Mutations in a minibinder designed against bacterial ribonuclease P protein

The target is the protein component of bacterial ribonuclease P.

Target sequence: MFLTKSDLNNNEGMSLSAHSKPDHSFSKAERLNSKVKIEELFKKGSSFSSKKFRIILLSQQFNQGRKVLISVPKKNHRTAVSRNKIKRIIREVYRKNKGIINISDQGYLMAIIYLGSSIPNFNELEVQLINLFQRLTV

Starting binder sequence: MSEEEKEREEGLRLLMKLAVEGEPLSPEEEEKLKKYVKKNGFYDFLKANRDLFDPDFIARLFADQ

Co-folded model of the target and the binder:
């Protein structure tokens, strides 16, 4: 039989669906949740601000990858539903556009803090974050 | 876990509660955060990011310097 069950519906030389996209993942390994690293980020990191975002950024040593914390402060968005919606939008924008951030061969620690009082649409937020990502330096 | 480790973890929790979540702190929580900041050297972070914090808390913290 020309097509075997290992073909798994046209798995030709790698998942074709995967080859058509840059790495837009925001995996569990990329989440910043280490208390030690968060302390280091806040203590040593550089702050970058726009009207609606604060980014705190610290280049990492020893090639430890990218670790990102996304926050929507409760003072501006009192319901968990609205905060989670905004976080989801920010994660998607980050996943799509993180390739722009090129500040270290060894990775970075980053906190993205949303300062806006409204629930943003994706396009508006994407423009604002891309602009800020292009200004990041260490 | 040691008492020092508990204190450090609580201090970080309170810093994140205030700076990241934007939640107000009780007077007891503020005193714990002040100790943590003094012991661990977060003054530069607080100065650079003072707009994320209660201005009265910032004023009280730096008045004790």
């Amino acid at each position: 039989m020309f097509l075997t069950k290992s073909d798994l519906n046209n798995n030709e030389g790698m998942s074709l669906s995967a080859h058509s996209k840059p790495d837009h993942s925001f995996s569990k390994a990329e989440r910043l949740n280490s208390k030690v690293k968060i302390e280091e980020l806040f203590k040593k990191g550089s702050s970058f601000s726009s009207k609606k975002f604060r980014i705190i950024l610290l280049s990492q040593q020893f090639n430890q990858g990218r670790k990102v914390l996304i926050s929507v402060p409760k003072k501006n968005h009192r319901t968990a539903v609205s905060r989670n919606k905004i976080k989801r939008i920010i994660r998607e924008v980050y996943r799509k556009n993180k390739g722009i951030i090129n500040i270290s061969d060894q990775g970075y620690l980053m906190a993205i803090i949303y300062l806006g009082s409204s629930i943003p649409n994706f396009n508006e937020l994407e423009v604002q974050l891309i602009n800020l990502f292009q200004r990041l330096t260490v | 876990m040691s008492e020092e480790e508990k204190e450090r973890e609580e201090g970080l929790r309170l810093l994140m509660k205030l700076a990241v979540e934007g939640e107000p702190l009780s007077p007891e929580e503020e005193e714990k955060l002040k100790k943590y900041v003094k012991k661990n050297g977060f003054y530069d972070f607080l100065k650079a990011n003072r707009d994320l914090f209660d201005p009265d808390f910032i004023a009280r913290l730096f008045a004790d310097q």

All structures and binding outcomes described here come from computation, and none has been measured.

Trial 1 makes Val20Gly in helix 1 of the starting binder and is predicted to weaken binding. Val20 rests against target Phe42, and its backbone hydrogen-bonds to target Ser71. With glycine both contacts disappear and the binder shifts. The backbone hydrogen bond to target Lys74 passes from binder Glu21 to Gly20, Glu21 takes over from Glu23 in packing against that lysine and forms a salt bridge with it, and binder Asp51 gains a backbone hydrogen bond to target Lys75. These new contacts apparently cannot replace a nonpolar side chain at position 20. The starting design remains the baseline, the design on which each trial is built and against which it is judged.

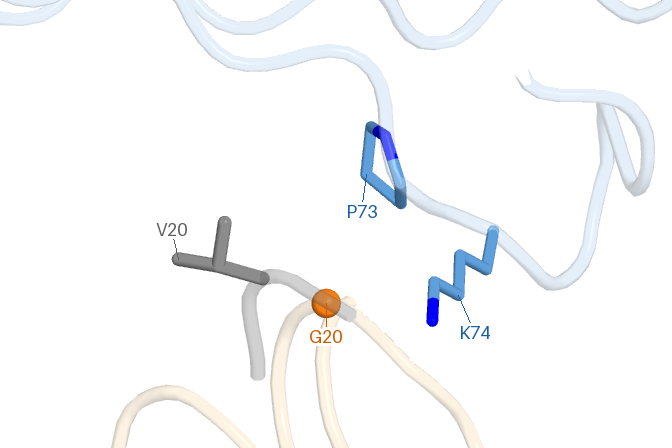
Val20Gly near target Pro73 and Lys74, with the old binder overlaid on the new pose, the old side chain in gray, the new residue in orange and target residues in blue. These views use one predicted model apiece and draw its polar contacts as dashes; a bond that most other predictions lack is treated as absent in the text.

Trial 2, Ala48Lys in helix 3, is favored by the calculation. The alanine only grazes target Arg54, and the lysine only grazes target Gly45, so the contacts do not explain the gain. Lysine can in principle reach polar groups that alanine cannot, but no firm interaction appears in this model. Lys48 joins the baseline.

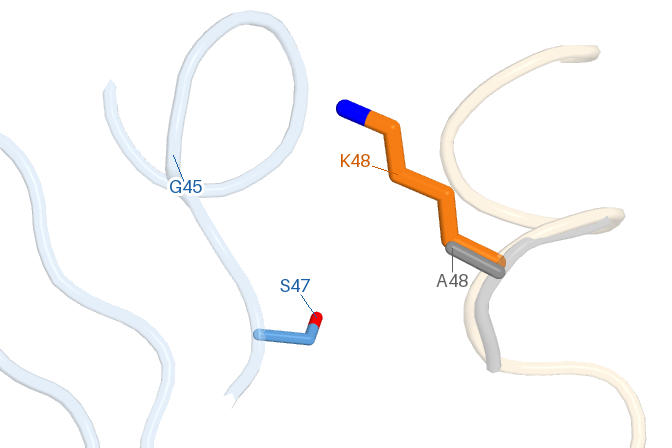
Ala48Lys, shown with target Gly45 and Ser47.

In trial 3, Gly22Ala is expected to hurt. Gly22 lies in the loop after helix 1, in slight contact with target Pro73 and Lys75. Alanine packs against Pro73, so the design fares worse despite a closer contact. Glycine can adopt backbone angles that are costly for other residues, and this loop may need that freedom. The baseline keeps glycine.

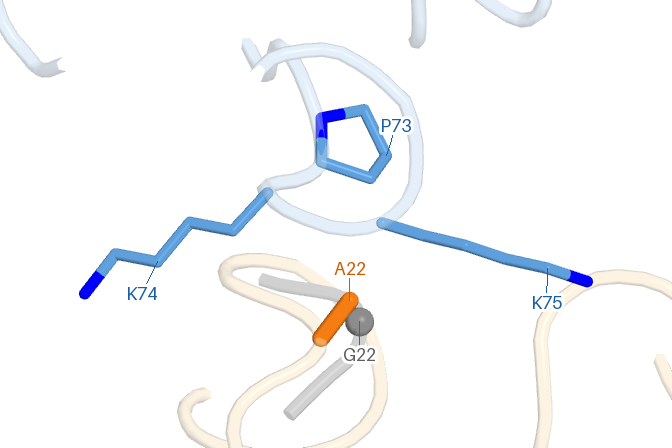
Gly22Ala beside target Pro73, Lys74 and Lys75.

Trial 4 tests Glu21Asp at the end of helix 1, and predicted binding is essentially unchanged. Both residues make the same backbone-to-backbone hydrogen bond with target Lys74. That bond does not use the side chain, which may be why a shorter acid is tolerated in this design. The mutation is not carried forward.

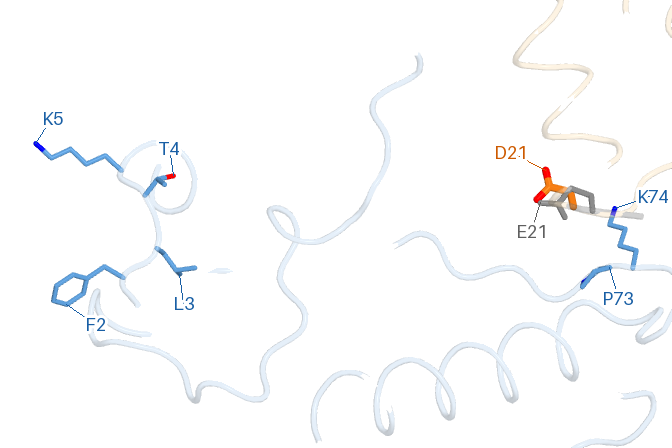
Glu21Asp with target Phe2, Leu3, Thr4, Lys5, Pro73 and Lys74.

With Arg8Phe in helix 1, trial 5, the modelled interface deteriorates sharply. Arg8 lies against Glu39 on a target helix and forms a salt bridge with it. Phenylalanine preserves the packing but offers the carboxylate neither a positive charge nor a hydrogen-bond donor. The result suggests that the charge pair matters more than simply covering Glu39, and Arg8 stays.

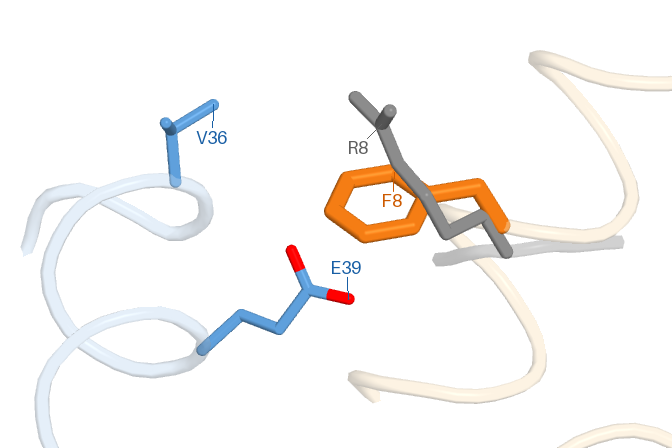
Arg8Phe next to target Val36 and Glu39.

Trial 6, Met16Gly, is predicted to weaken binding greatly. In the baseline, Met16 extends from helix 1 onto target Ile38 and Phe42, a hydrophobic patch well suited to its flexible, nonpolar side chain. Glycine makes no lasting contact with the target. Binder Val20 picks up target Leu69, while binder Glu9 stops packing against target Lys35. Uncovering the patch is a likely cause of the loss, and glycine may also destabilize the helix. The baseline is unchanged.

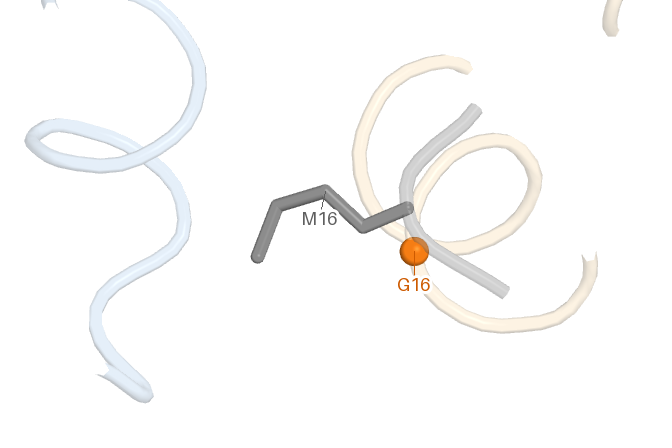
Met16Gly, with the old binder overlaid on the new pose and no target residue near enough to be drawn.

The calculation disfavors trial 7, Phe45Tyr in helix 3. Both rings pack against target Phe42 and Ile56. Elsewhere, binder Val20 gains contact with target Leu69, while binder Arg8 and Glu9 lose their packing against target Glu39 and Lys35, respectively. The added hydroxyl finds no hydrogen-bond partner on the target, so it may be an uncompensated polar group in a nonpolar site. Phe45 is retained.

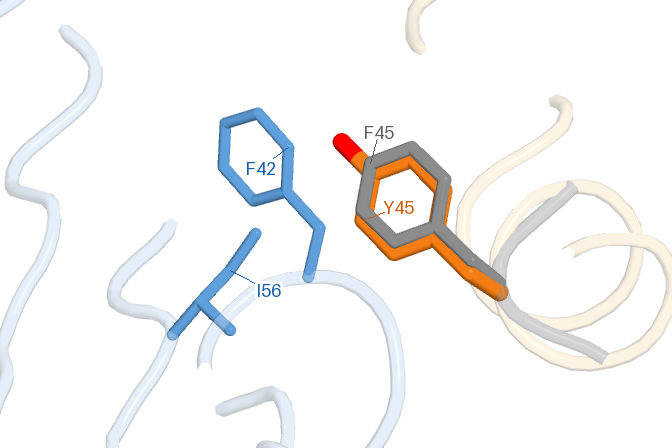
Phe45Tyr against target Phe42 and Ile56.

Trial 8 introduces Arg8Ile, which is expected to hurt substantially. Isoleucine still packs against target Glu39, but the salt bridge is gone and the binder moves on the target. As with phenylalanine, nonpolar contact seems a poor substitute for a positive charge facing this acid. The baseline keeps its arginine.

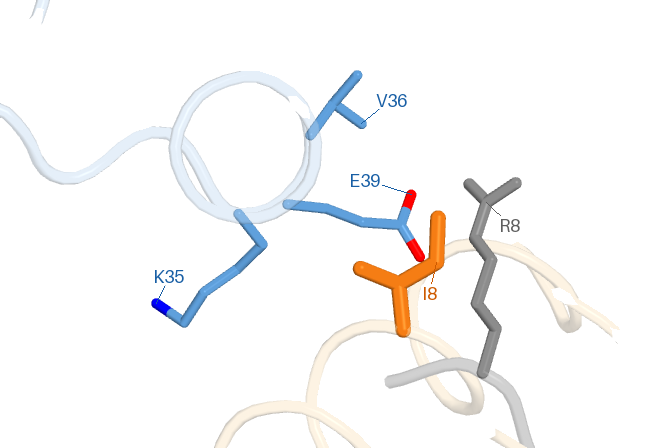
Arg8Ile with target Lys35, Val36 and Glu39.

Trial 9, Phe45His, is strongly disfavored by the calculation. Histidine holds on to target Phe42 but trades Ile56 for Lys43, and binder Arg8 and Glu9 again lose their packing against target Glu39 and Lys35. Both replacements at position 45 add polarity, and the smaller ring, which also gives up Ile56, fares worse. A fully nonpolar ring spanning target Phe42 and Ile56 thus appears to suit this site, and Phe45 stays.

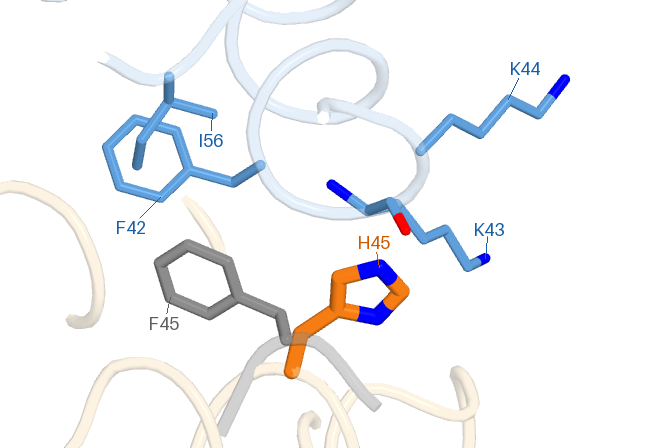
Phe45His among target Phe42, Lys43, Lys44 and Ile56.

In trial 10, Val20Leu is predicted to strengthen binding. Valine in the baseline contacts target Phe42 and Ser71. Leucine keeps these contacts and the backbone hydrogen bond to Ser71, and it reaches farther, to Leu69 and Ile113 on the target's strands. Together with the glycine result, this suggests a hydrophobic recess that valine only partly fills. Leucine is also the better helix former. The baseline now carries Leu20 + Lys48.

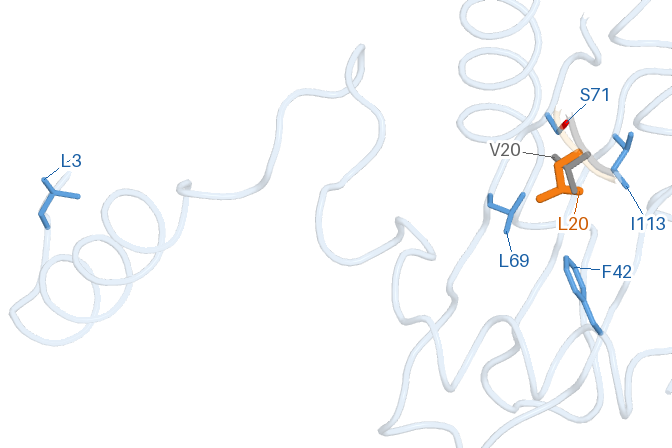
Val20Leu surrounded by target Leu3, Phe42, Leu69, Ser71 and Ile113.

Trial 11, Asp51Leu in helix 3, leaves the modelled interface about as favorable as before. The aspartate forms a salt bridge with target Arg54, whereas leucine has no persistent target contact. Binder Lys48 gains a backbone hydrogen bond to Arg54, binder Arg8 is no longer close to the like charge of target Lys43, and binder Glu9 loses its packing against target Lys35. Either the salt bridge contributes little or the other changes offset its loss. The baseline retains Asp51.

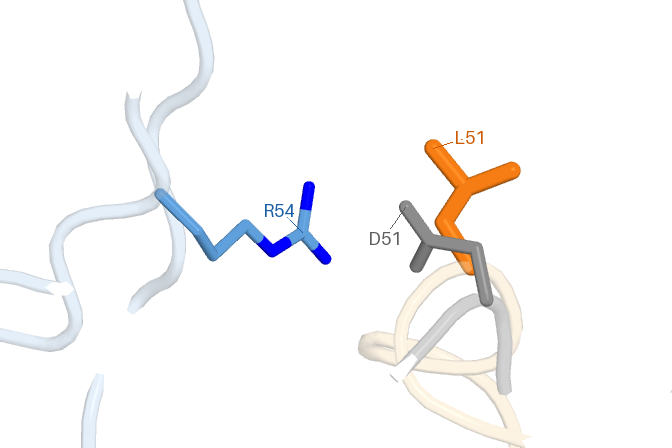
Asp51Leu near target Arg54.

Tyr36Trp, trial 12, is expected neither to help nor to hurt appreciably. Tyr36 in helix 2 hydrogen-bonds to target Glu39, which tryptophan only brushes, and binder Met16 also loses contact with target Phe42. The hydrogen bond therefore seems dispensable, perhaps because binder Arg8 still pairs with the same acid. Tryptophan is not adopted.

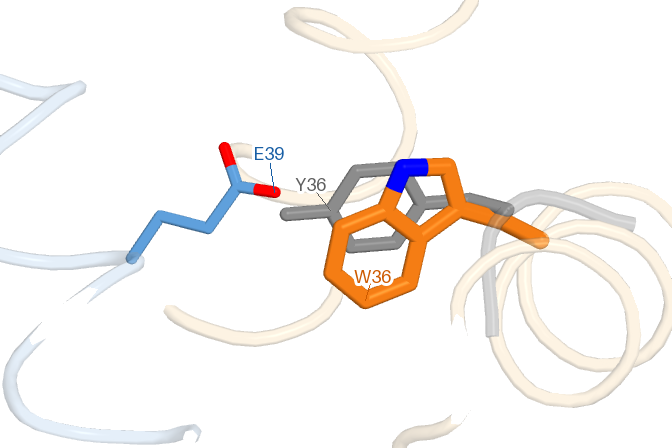
Tyr36Trp beside target Glu39.

Trial 13 makes Arg8Glu, and the modelled interface deteriorates. The packing and salt bridge with target Glu39 give way to two negative charges in close proximity. Position 8 no longer puts a positive charge near target Lys43, and binder Met16 loses target Phe42. All three replacements of Arg8 remove the salt bridge and are disfavored, which points to that bridge as the useful feature. The contacts do not explain why charge reversal costs less than the nonpolar substitutions, though those were made on an earlier baseline. Arg8 is kept.

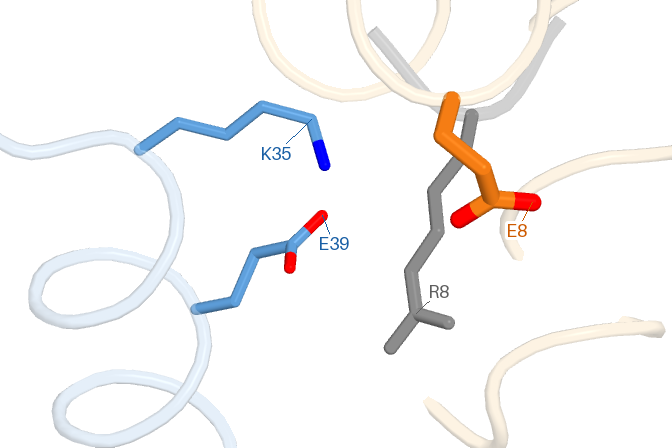
Arg8Glu with target Lys35 and Glu39.

Trial 14 repeats Glu21Asp, now on the baseline containing Leu20, and is predicted to weaken binding. The backbone hydrogen bond with target Lys74 is again preserved, so the contacts offer no reason for the difference from trial 4. The neighboring leucine may make this helix end less tolerant of aspartate, or the effect may be marginal in both settings. Glu21 remains.

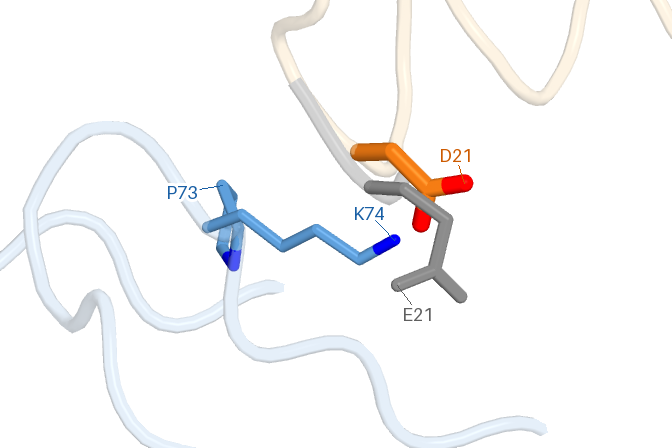
Glu21Asp alongside target Pro73 and Lys74.

In trial 15, Gly22Glu is heavily disfavored by the calculation. Where glycine makes only glancing contact, glutamate packs against target Pro73 and Lys75 and hydrogen-bonds to the backbone of Lys75, while binder Met16 loses target Phe42. As with alanine, added contact at this position accompanies a poorer prediction. A plausible reading is that a side chain here strains the binder's loop or crowds the target's. The baseline keeps Gly22.

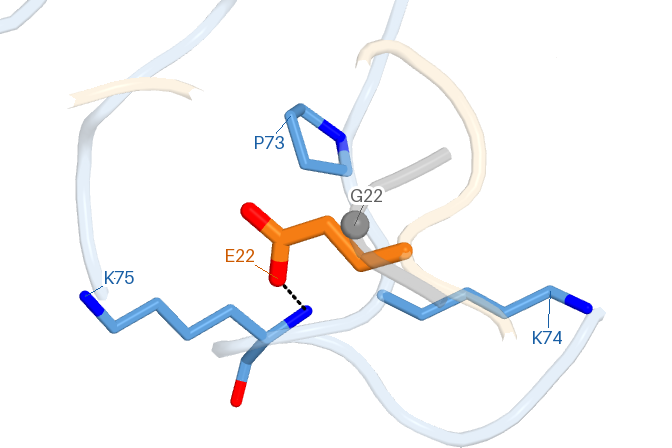
Gly22Glu against target Pro73, Lys74 and Lys75.

With Asp51Pro in trial 16, the modelled interface improves. The salt bridge to target Arg54 is replaced by packing of the proline ring against that residue, and binder Leu52 now packs against it too. The remaining changes match those seen with Asp51Leu: binder Lys48 gains a backbone hydrogen bond to Arg54, Arg8 is no longer near target Lys43, and Glu9 loses its packing against target Lys35. Since leucine brought no gain, the new packing around Arg54 is the likelier source, possibly because proline shapes the local backbone. Pro51 enters the baseline.

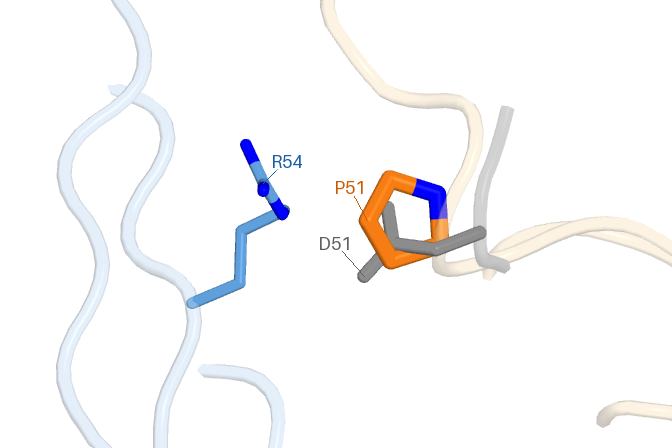
Asp51Pro next to target Arg54.

Trial 17, Met16Ile, has no clear effect on predicted binding. Methionine packs against target Ile38 and Phe42, and isoleucine against target Lys35 and Ile38. Given the large penalty for glycine, position 16 seems to need nonpolar bulk on Ile38, with some latitude in shape. The baseline keeps Met16.

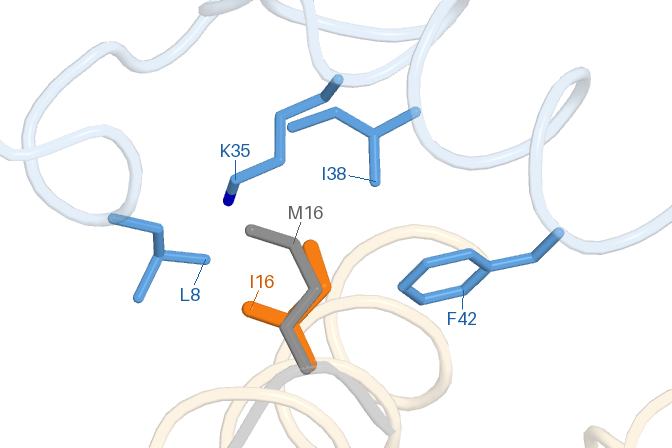
Met16Ile with target Leu8, Lys35, Ile38 and Phe42.

The best design overall is Val20Leu + Ala48Lys + Asp51Pro. It is predicted to bind much more strongly than the starting design, and its interface is modelled with confidence. In this model, binder Lys48 hydrogen-bonds to the backbone of target Gly45, and binder Leu52 contacts target Ile113 as well as Arg54.

Final binder sequence: MSEEEKEREEGLRLLMKLALEGEPLSPEEEEKLKKYVKKNGFYDFLKKNRPLFDPDFIARLFADQ

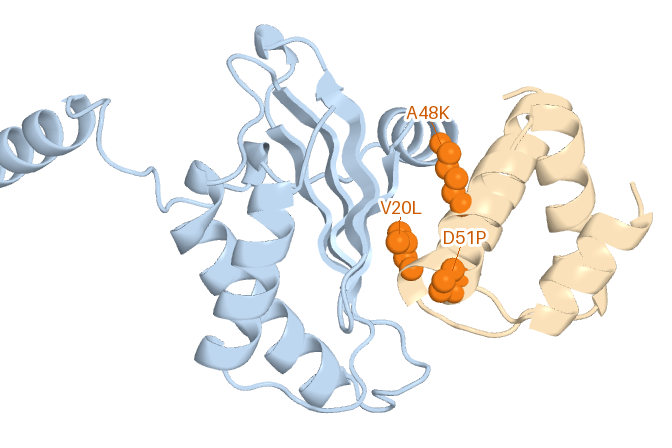
The whole final complex, with the target in pale blue, the binder in pale orange and the side chains that differ from the start as orange spheres.

Against this target, the predictions favor nonpolar coverage of the surface formed by its Ile38, Phe42, Ile56, Leu69 and Ile113. The binder does best with leucine at position 20, phenylalanine at 45, and methionine or isoleucine at 16. Around this core, the predictions favor arginine at binder position 8 to pair with target Glu39, lysine at 48, and proline at 51 to pack against target Arg54, with glutamate at 21 and glycine at 22 beside the target loop containing Lys74. Binder Leu12, Leu15, Glu23, Asn40, Phe42 and Asn49 also contact the target, but their preferences are untested. The salt bridge from Asp51 and the hydrogen bond from Tyr36 appear replaceable. The changes to avoid, according to the calculation, are glycine at 16 or 20, a more polar ring at 45, a nonpolar or acidic residue at 8, and a side chain at 22, even one that adds contacts.